The starting design is a nanobody (VHH) lying against the strands and adjoining loops of its target, an invasion associated locus B family protein from Acinetobacter.

Target: MSKGPISILHVNHQYIVNIGEKHLKDNPAFIHIDNKEILQEREGLFRNGSELIKQFKGGNYAFTRFQNNKKQLIENKISLDGFTDAFNDMEAQFSKLGADRNYSF

Starting binder: QVQLQESGGGLVQAGGSLRLSCAASGTIYSIQITGWYRQAPGKEREFVATIDRGGKAFYADSVKGRFTISRDNAKNTVYLQMNSLKPEDTAVYYCAVFVPGKFMYTYWGQGTQVTVSS

The predicted pose of the binder on its target:
């Protein structure tokens, strides 16, 4: 499975959204969709990801920023075009198989 | 479009305290995250603390328990209370604000020197 700047894991009826990778310990990652509020979480781990997914479905671009464990600043602008269709396909597969799913973009 | 003015730096003995201030002006309604960063001589600029509009804060491991970031919305000012200061906290401290847009805009202050003597 290819690894993009954002990943979504559907586990135990819960969505977890991860922003970035290889974070400096305890450093926050930041995300906003279009001109909406900038959200932050420790090491980019959004354990209650359902609200963020709603924003992905309604948005055009996600903008992310974090500092990795080499102290490099990593920034991404990610198109949300096609997200809703891809997310719905992931959910259809989850429903059929009853298994946890991981989606990256 | 956002201007930041830091204050409160100075010389202090190890174990002492300082309170830094970051006053914002300009298009302040657009500010979503305010943070403190520091740069010691010969080192990369590093994260110290951030705070969002709702008061949720994050801290670097090296300052957790000793530093507190807080926000006074009426004054458009963010504070960094630095307690139990150590010589390794010696650095230029920068205020930064993050603003949403076509990409995440960052505005930086000019920095304030903090020197902790042993």
């Amino acid at each position: 499975m290819s690894k993009g700047p954002i990943s979504i894991l559907h586990v135990n009826h819960q969505y977890i959204v991860n922003i970035g990778e290889k974070h400096l310990k305890d450093n926050p990652a930041f995300i906003h969709i279009d001109n909406k509020e900038i959200l932050q979480e420790r090491e980019g781990l959004f354990r209650n990801g359902s609200e963020l997914i709603k924003q992905f479905k309604g948005g055009n671009y996600a903008f992310t920023r974090f500092q990795n464990n080499k102290k490099q600043l990593i920034e991404n602008k990610i198109s949300l075009d096609g997200f809703t269709d891809a997310f719905n396909d992931m959910e259809a597969q989850f429903s059929k198989l009853g298994a946890d799913r991981n989606y990256s973009f | 479009q956002v201007q930041l003015q830091e204050s409160g730096g100075g010389l202090v003995q190890a174990g002492g305290s300082l309170r830094l201030s970051c006053a914002a002006s300009g298009t302040i309604y657009s500010i979503q995250i305010t943070g403190w960063y520091r740069q010691a001589p010969g080192k990369e600029r590093e994260f110290v603390a951030t705070i969002d509009r709702g008061g949720k804060a994050f801290y670097a491991d090296s300052v957790k328990g000793r530093f507190t970031i807080s926000r006074d919305n009426a004054k458009n000012t963010v504070y960094l209370q630095m307690n139990s200061l150590k010589p390794e906290d010696t650095a230029v401290y920068y205020c930064a604000v993050f603003v949403p847009g076509k990409f995440m805009y960052t505005y930086w202050g000019q920095g304030t020197q903090v020197t902790v003597s042993s």

All structures and outcomes here are computed predictions, unverified by measurement. Numbering is sequential along each chain, not an antibody scheme, and residues belong to the binder unless marked as the target's.

Ile33, Phe98 and Met104 gather around target Phe30, while Phe58 rests beside target Pro28. Thr50 hydrogen-bonds to target Gln40, and Lys56 pairs with target Glu41.

## Variant 1

Gly101 in CDR3 grazes target His32, Asp34, Asn35 and Phe63. How does p.Gly101Asn fare against the parent, meaning the best design so far?

Prediction: About equally, so the parent stays. Asn101 only brushes target His32 and Asn35, apparently adding little.

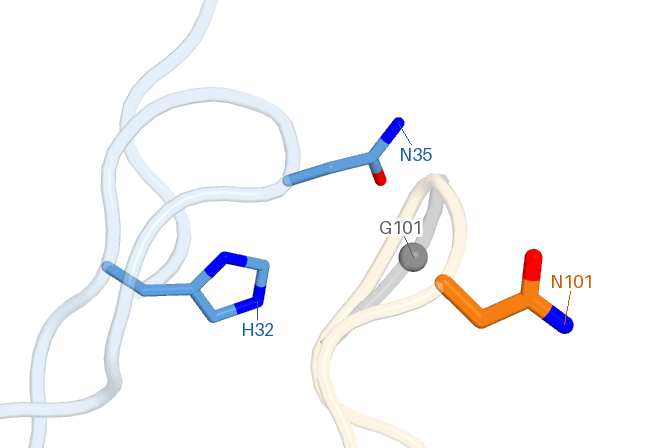
Replacement p.Gly101Asn, with the old residue gray, the new one orange, and target His32 and Asn35 blue. Each close-up shows one of several predicted models, with close polar atoms joined by dashes; the text follows the consensus of the predictions, so the two can differ.

## Variant 2

Thr50 touches target Phe30 and bonds to target Gln40; Gly101 makes only glancing contacts. Does p.Thr50Asn + p.Gly101Ala weaken or strengthen the association?

Prediction: It weakens the modelled association, and no reliable pose emerges. Losing threonine's methyl group beside the aromatic ring may matter, but neither replacement is tested alone.

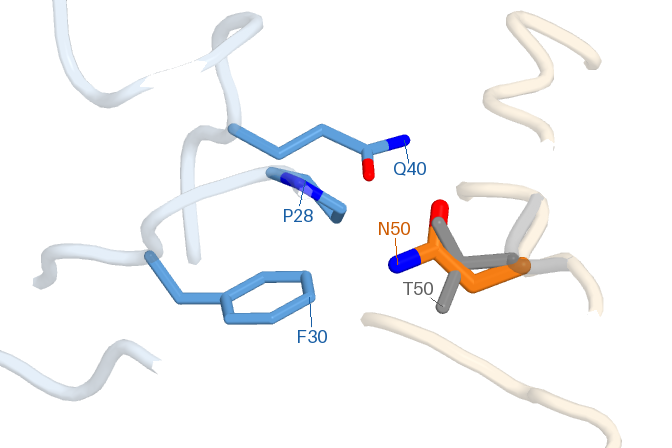
Replacement p.Thr50Asn, overlaid on the parent's pose, near target Phe30 and Gln40.

## Variant 3

Gln32 and Pro100 flank target Ile38, Thr50 bonds to target Gln40, and Ile51 grazes that glutamine. Is p.Gln32Arg + p.Thr50Arg + p.Ile51Val + p.Pro100Leu an upgrade for binding?

Prediction: No, a downgrade is expected. The binder cannot be placed with confidence, so crowding by the larger side chains is only a guess.

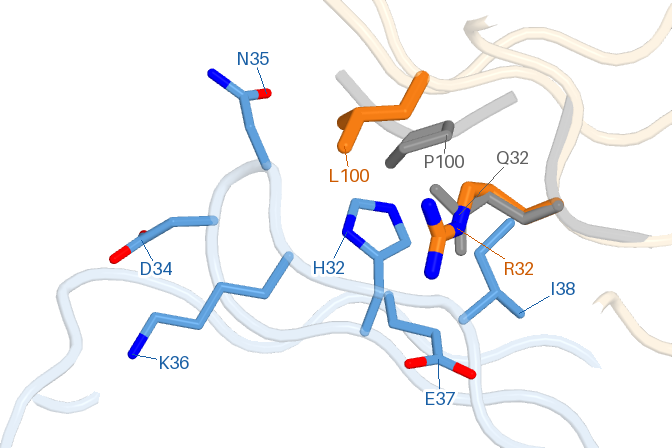
Replacements p.Gln32Arg + p.Pro100Leu, overlaid on the parent's pose, near target His32, Glu37 and Ile38.

## Variant 4

Phe58 covers target Pro28, Gln40, Glu41 and Arg42; Phe98 meets target Phe30 and Arg65. How does p.Phe58Glu + p.Phe98Val fare?

Prediction: Worse, with no dependable pose. Removing both rings probably sacrifices nonpolar packing.

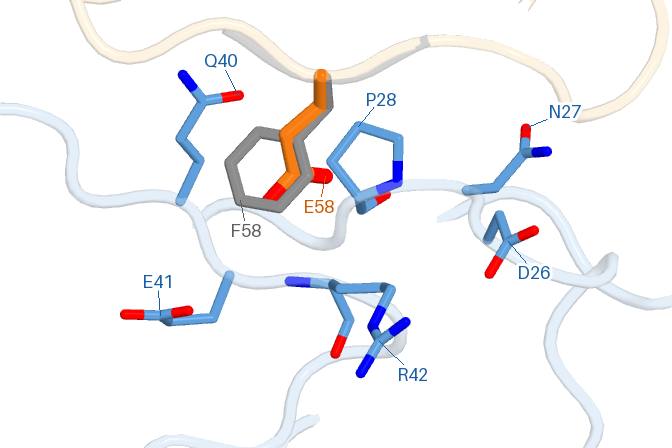
Replacement p.Phe58Glu, overlaid on the parent's pose, near target Pro28, Glu41 and Arg42.

## Variant 5

Next to Phe58 and its patch around target Pro28, Tyr59 skims target Asp26. Does p.Phe58Gln + p.Tyr59Leu weaken or strengthen binding?

Prediction: It weakens predicted binding and leaves the pose uncertain. Polar glutamine may cover the proline poorly, though the tyrosine's loss could also contribute.

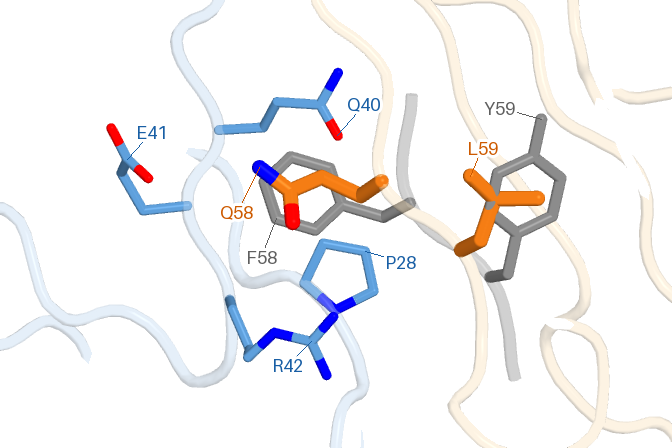
Replacements p.Phe58Gln + p.Tyr59Leu near target Pro28, Gln40 and Arg42.

## Variant 6

Phe58, in CDR2, lies across target Pro28 and the target strand from Gln40 to Arg42. Is p.Phe58Leu an upgrade?

Prediction: Yes, a large one, and it becomes the parent. Leu58 keeps target Pro28, Gln40 and Glu41 covered. Framework Asp61 gains a salt bridge to target Arg42 and a backbone hydrogen bond with target Asp26, although Gln32 loses its bond to target Ile38. A smaller side chain that remains hydrophobic probably lets the binder settle more favorably.

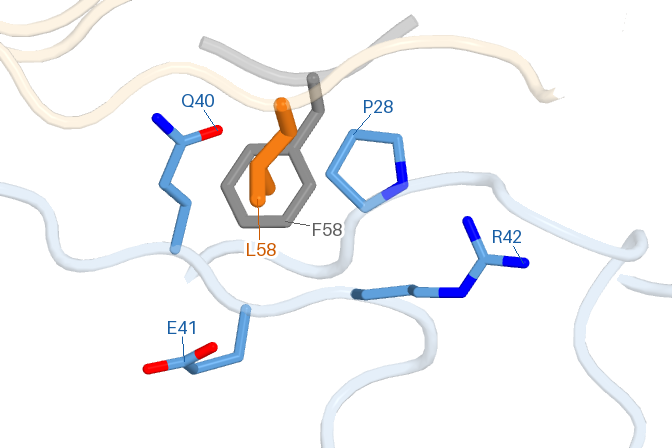
Replacement p.Phe58Leu near target Pro28, Gln40, Glu41 and Arg42.

## Variant 7

In CDR3, Phe98 leans on target Phe30 and Thr106 hydrogen-bonds to target Arg65. How does p.Phe98Tyr + p.Thr106Asp compare with the parent?

Prediction: It fares better, and both replacements carry forward. Tyr98 preserves the ring contact, while Asp106 forms a salt bridge with target Arg65. Charge pairing is a plausible cause, though its share is not isolated.

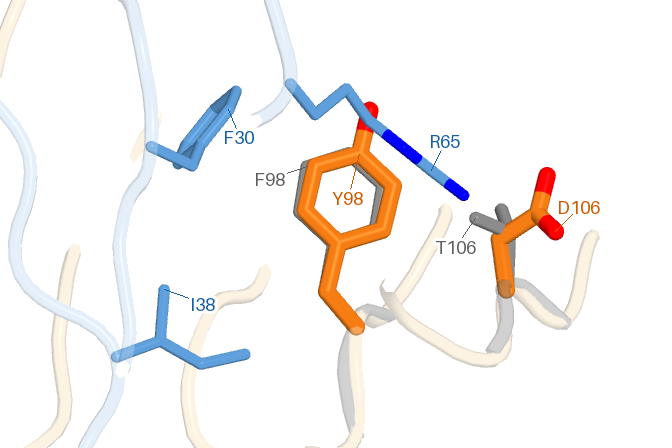
Replacements p.Phe98Tyr + p.Thr106Asp near target Phe30 and Arg65.

## Variant 8

Asp52 lightly touches target Gln40, as Val99 does target Ile38. Does p.Asp52Asn + p.Val99Leu weaken or strengthen the association?

Prediction: It weakens the computed association. Both new residues make the same faint contacts, which leaves the decline unexplained.

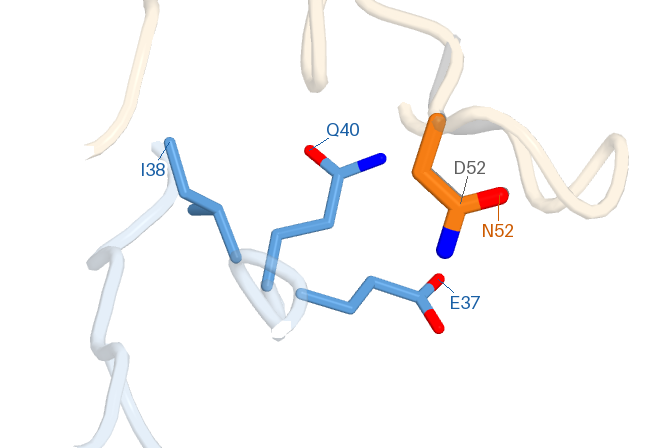
Replacement p.Asp52Asn near target Glu37, Ile38 and Gln40.

## Variant 9

Lys102 in CDR3 has no lasting contact with the target. Is p.Lys102Gly an upgrade?

Prediction: No, it is a sideways move, and the parent stays. Gly102 makes a backbone hydrogen bond with target His32 without evident benefit. The lysine side chain seems dispensable.

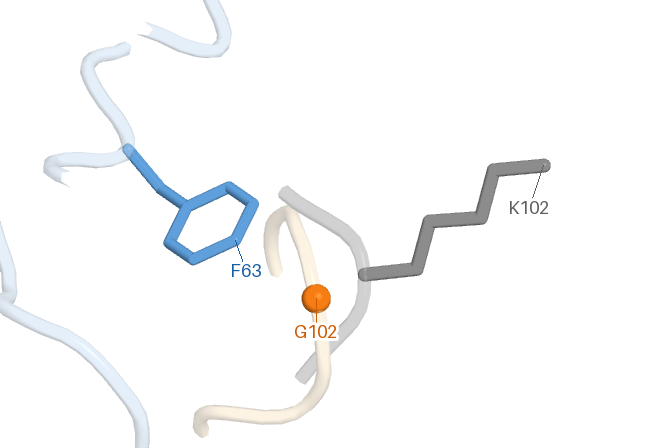
Replacement p.Lys102Gly near target Phe63.

## Variant 10

Gly54 and Lys102 lack steady partners, Gly101's backbone bonds to target His32, and Met104 contacts target Phe30, Ile31, His32, Ile38 and Arg65. How does p.Gly54Arg + p.Gly101Glu + p.Lys102Gly + p.Met104Ile fare?

Prediction: Better, making it the new parent. Arg54 in CDR2 forms salt bridges with target Glu37 and Glu51. Gly102 takes over the backbone bond to target His32, which Glu101 merely brushes. Ile104 nestles against target His32, Ile38 and Arg65, and Phe103 gains packing with target Phe63. Placing a positive charge by the glutamates plausibly helps, but the gain belongs to the whole set.

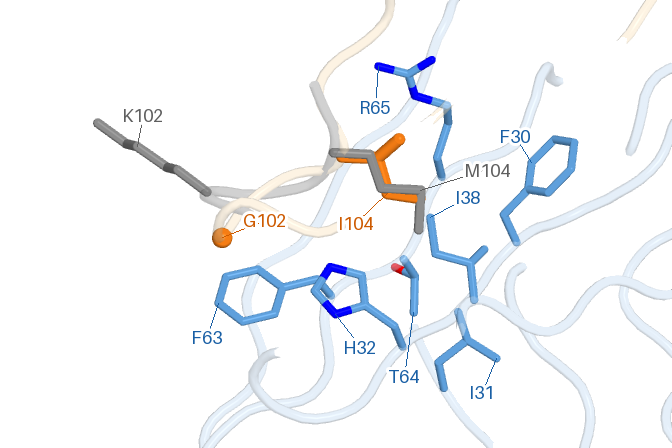
Replacements p.Lys102Gly + p.Met104Ile near target His32, Ile38, Phe63 and Arg65.

## Variant 11

Arg54 pairs with target Glu37 and Glu51; Leu58 covers target Pro28 and Gln40 through Arg42. Does p.Arg54Lys + p.Leu58Asp weaken or strengthen binding?

Prediction: It greatly weakens predicted binding. Lys54 scarcely reaches target Glu37, and Asp58 only grazes target Arg42. Losing salt bridges and hydrophobic cover together likely explains the drop.

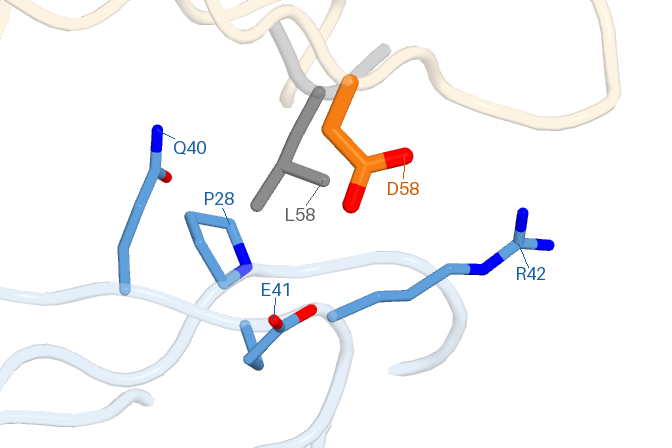
Replacement p.Leu58Asp near target Pro28, Glu41 and Arg42.

## Variant 12

Arg54 and Leu58 hold those same patches, Pro100 meets target His32 and Ile38, and Phe103 lies against target Phe63, Glu75, Asn76 and Lys77. Is p.Arg54Lys + p.Leu58His + p.Pro100Ala + p.Phe103Gly an upgrade?

Prediction: No, it is a downgrade. Lys54 pairs with target Glu37 alone, and His58 hydrogen-bonds to target Glu41 but leaves target Pro28. Ala100 keeps proline's partners, whereas Gly103 makes little contact. Reduced packing may outweigh the new bond.

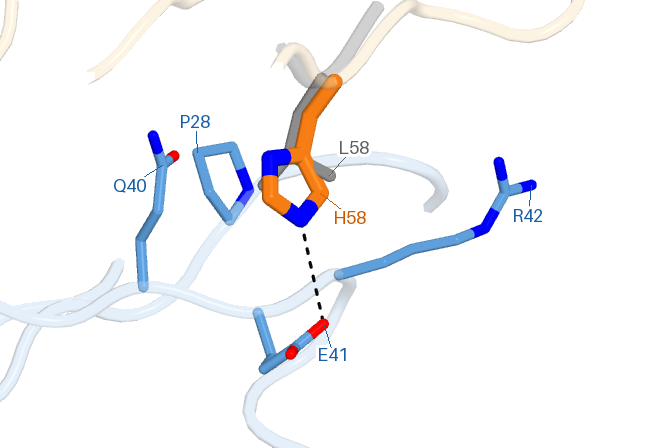
Replacement p.Leu58His near target Pro28, Gln40 and Glu41.

## Variant 13

Ile104 sits among target His32, Ile38 and Arg65, with a backbone hydrogen bond to that arginine. How does p.Ile104Asn fare?

Prediction: Worse. Asn104 retains the backbone bond but loses the packing. Since the two residues are similar in size, this lone replacement suggests that the site favors a nonpolar side chain.

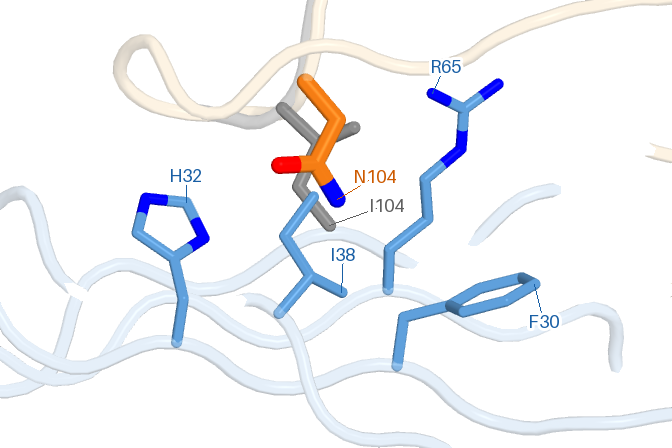
Replacement p.Ile104Asn near target His32, Ile38 and Arg65.

## Variant 14

Gln32 touches target Ile38, Thr50 and Asp52 meet target Gln40, and Arg54 bridges target Glu37 and Glu51. Does p.Gln32Leu + p.Thr50Asn + p.Asp52Lys + p.Arg54Tyr weaken or strengthen the association?

Prediction: It sharply weakens the modelled association. Asn50 keeps the bond to target Gln40 and Lys52 pairs with target Glu37, but Leu32 and Tyr54 find no stable partners. Lys56 also loses its links to target Gln40 and Glu41, so the new charge pair apparently cannot offset wider disruption of CDR2.

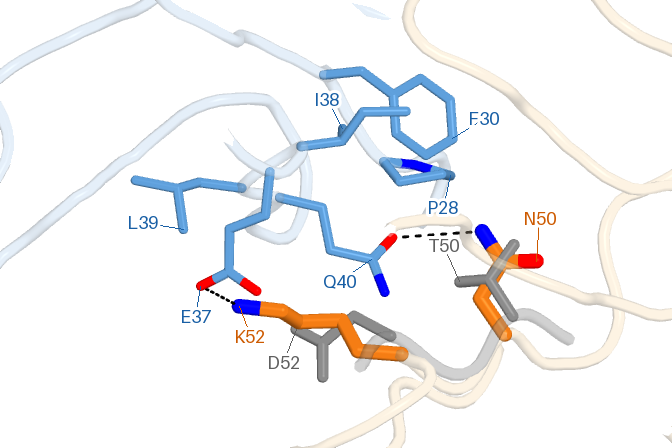
Replacements p.Thr50Asn + p.Asp52Lys near target Phe30, Glu37 and Gln40.

## Variant 15

Gly102's backbone bonds to target His32, and Phe103 spans target Phe63 and Glu75 through Lys77. Is p.Gly102Thr + p.Phe103Ile an upgrade?

Prediction: No, a downgrade. Both new residues only skim the target, although Glu101 picks up the backbone bond. Isoleucine probably cannot match the ring's broad surface, and threonine may constrain the loop.

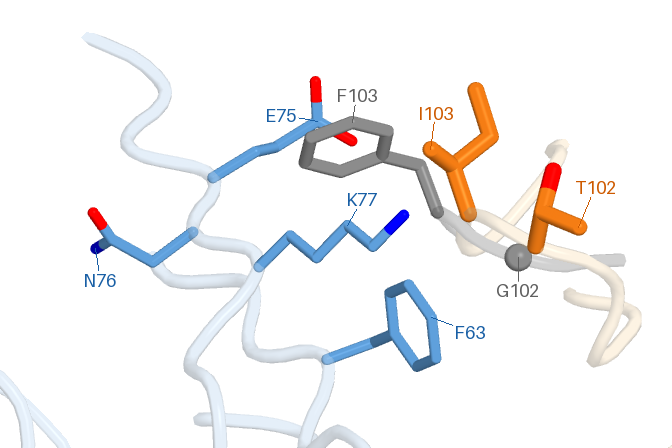
Replacements p.Gly102Thr + p.Phe103Ile near target Phe63, Glu75, Asn76 and Lys77.

## Variant 16

Asp52 and Leu58 both touch target Gln40, Phe103 meets target Phe63, and Ile104 rests by target Ile38. How does p.Asp52Tyr + p.Leu58Asn + p.Phe103Met + p.Ile104Tyr fare?

Prediction: Far worse, with no trustworthy placement of the binder. Several packing sites change at once, so no single cause can be identified.

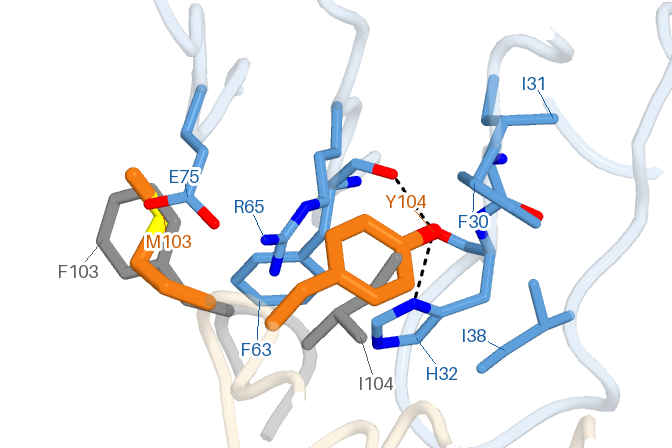
Replacements p.Phe103Met + p.Ile104Tyr, overlaid on the parent's pose, near target His32, Phe63 and Arg65.

## Variant 17

Arg54 engages target Glu37 and Glu51, while Ile104 contacts target His32, Ile38 and Arg65. Does p.Arg54Lys + p.Ile104Pro weaken or strengthen binding?

Prediction: Much weaker binding is expected. Lys54 makes neither salt bridge, and Pro104 just brushes target Arg65 and Glu75. Proline lacks an amide hydrogen, which may explain why the backbone bond to target Arg65 disappears.

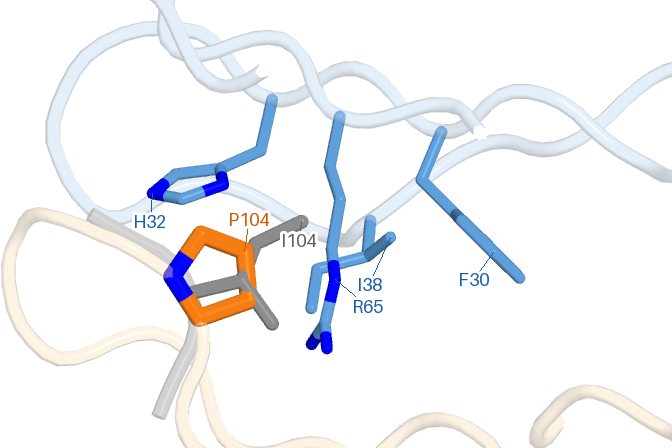
Replacement p.Ile104Pro near target His32, Ile38 and Arg65.

## Variant 18

Ile33 in CDR1 sits against target Phe30, Ile38 and Gln40. Is p.Ile33Tyr an upgrade?

Prediction: No, it is a large downgrade. Tyr33 keeps only target Phe30; Asp52 also loses its packing with target Gln40, and Phe103 with target Phe63. The bulky ring probably fits poorly and shifts the other loops.

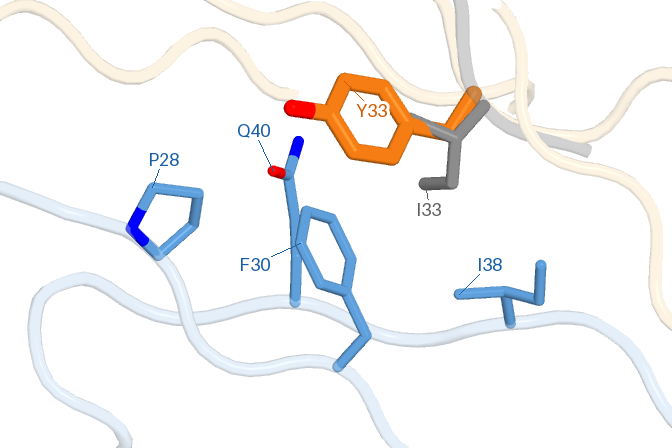
Replacement p.Ile33Tyr near target Phe30, Ile38 and Gln40.

## Which design comes out best?

Variant 10 does, with far better predicted binding than the start. It carries p.Gly54Arg + p.Phe58Leu + p.Phe98Tyr + p.Gly101Glu + p.Lys102Gly + p.Met104Ile + p.Thr106Asp, and its interface is modelled with confidence.

Final binder: QVQLQESGGGLVQAGGSLRLSCAASGTIYSIQITGWYRQAPGKEREFVATIDRRGKALYADSVKGRFTISRDNAKNTVYLQMNSLKPEDTAVYYCAVYVPEGFIYDYWGQGTQVTVSS

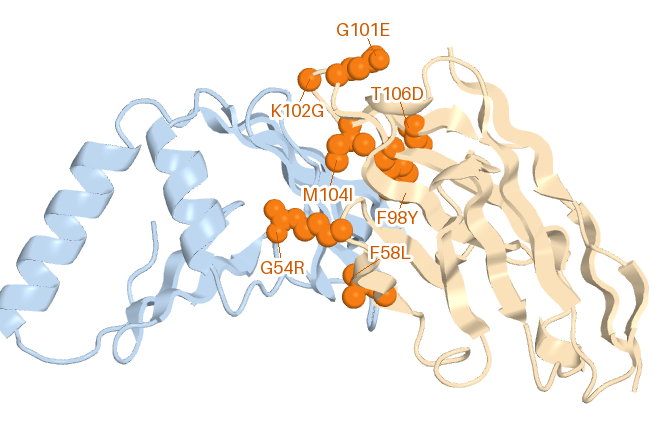
The final complex, with the target pale blue, the binder pale orange, and side chains that differ from the start as orange spheres.

## What does this target want from a binder?

The predictions favor medium-sized hydrophobic side chains at the core: Ile33 against target Phe30 and Ile38, Leu58 over target Pro28, and Ile104 beside target His32 and Ile38. Single replacements show that each of these positions matters.

On the less direct evidence of combined replacements, they also favor aromatic rings at 98 and 103 against target Phe30 and Phe63, Arg54 facing target Glu37 and Glu51, and Asp106 facing target Arg65. Thr50, Lys56 and the CDR3 backbone supply hydrogen bonds, while position 101 appears tolerant.

They argue against a bulky ring at 33 and a polar side chain at 104. Proline at 104, lysine at 54, polar or charged residues at 58 and loss of the ring at 103 also look best avoided, though each appears only alongside other replacements.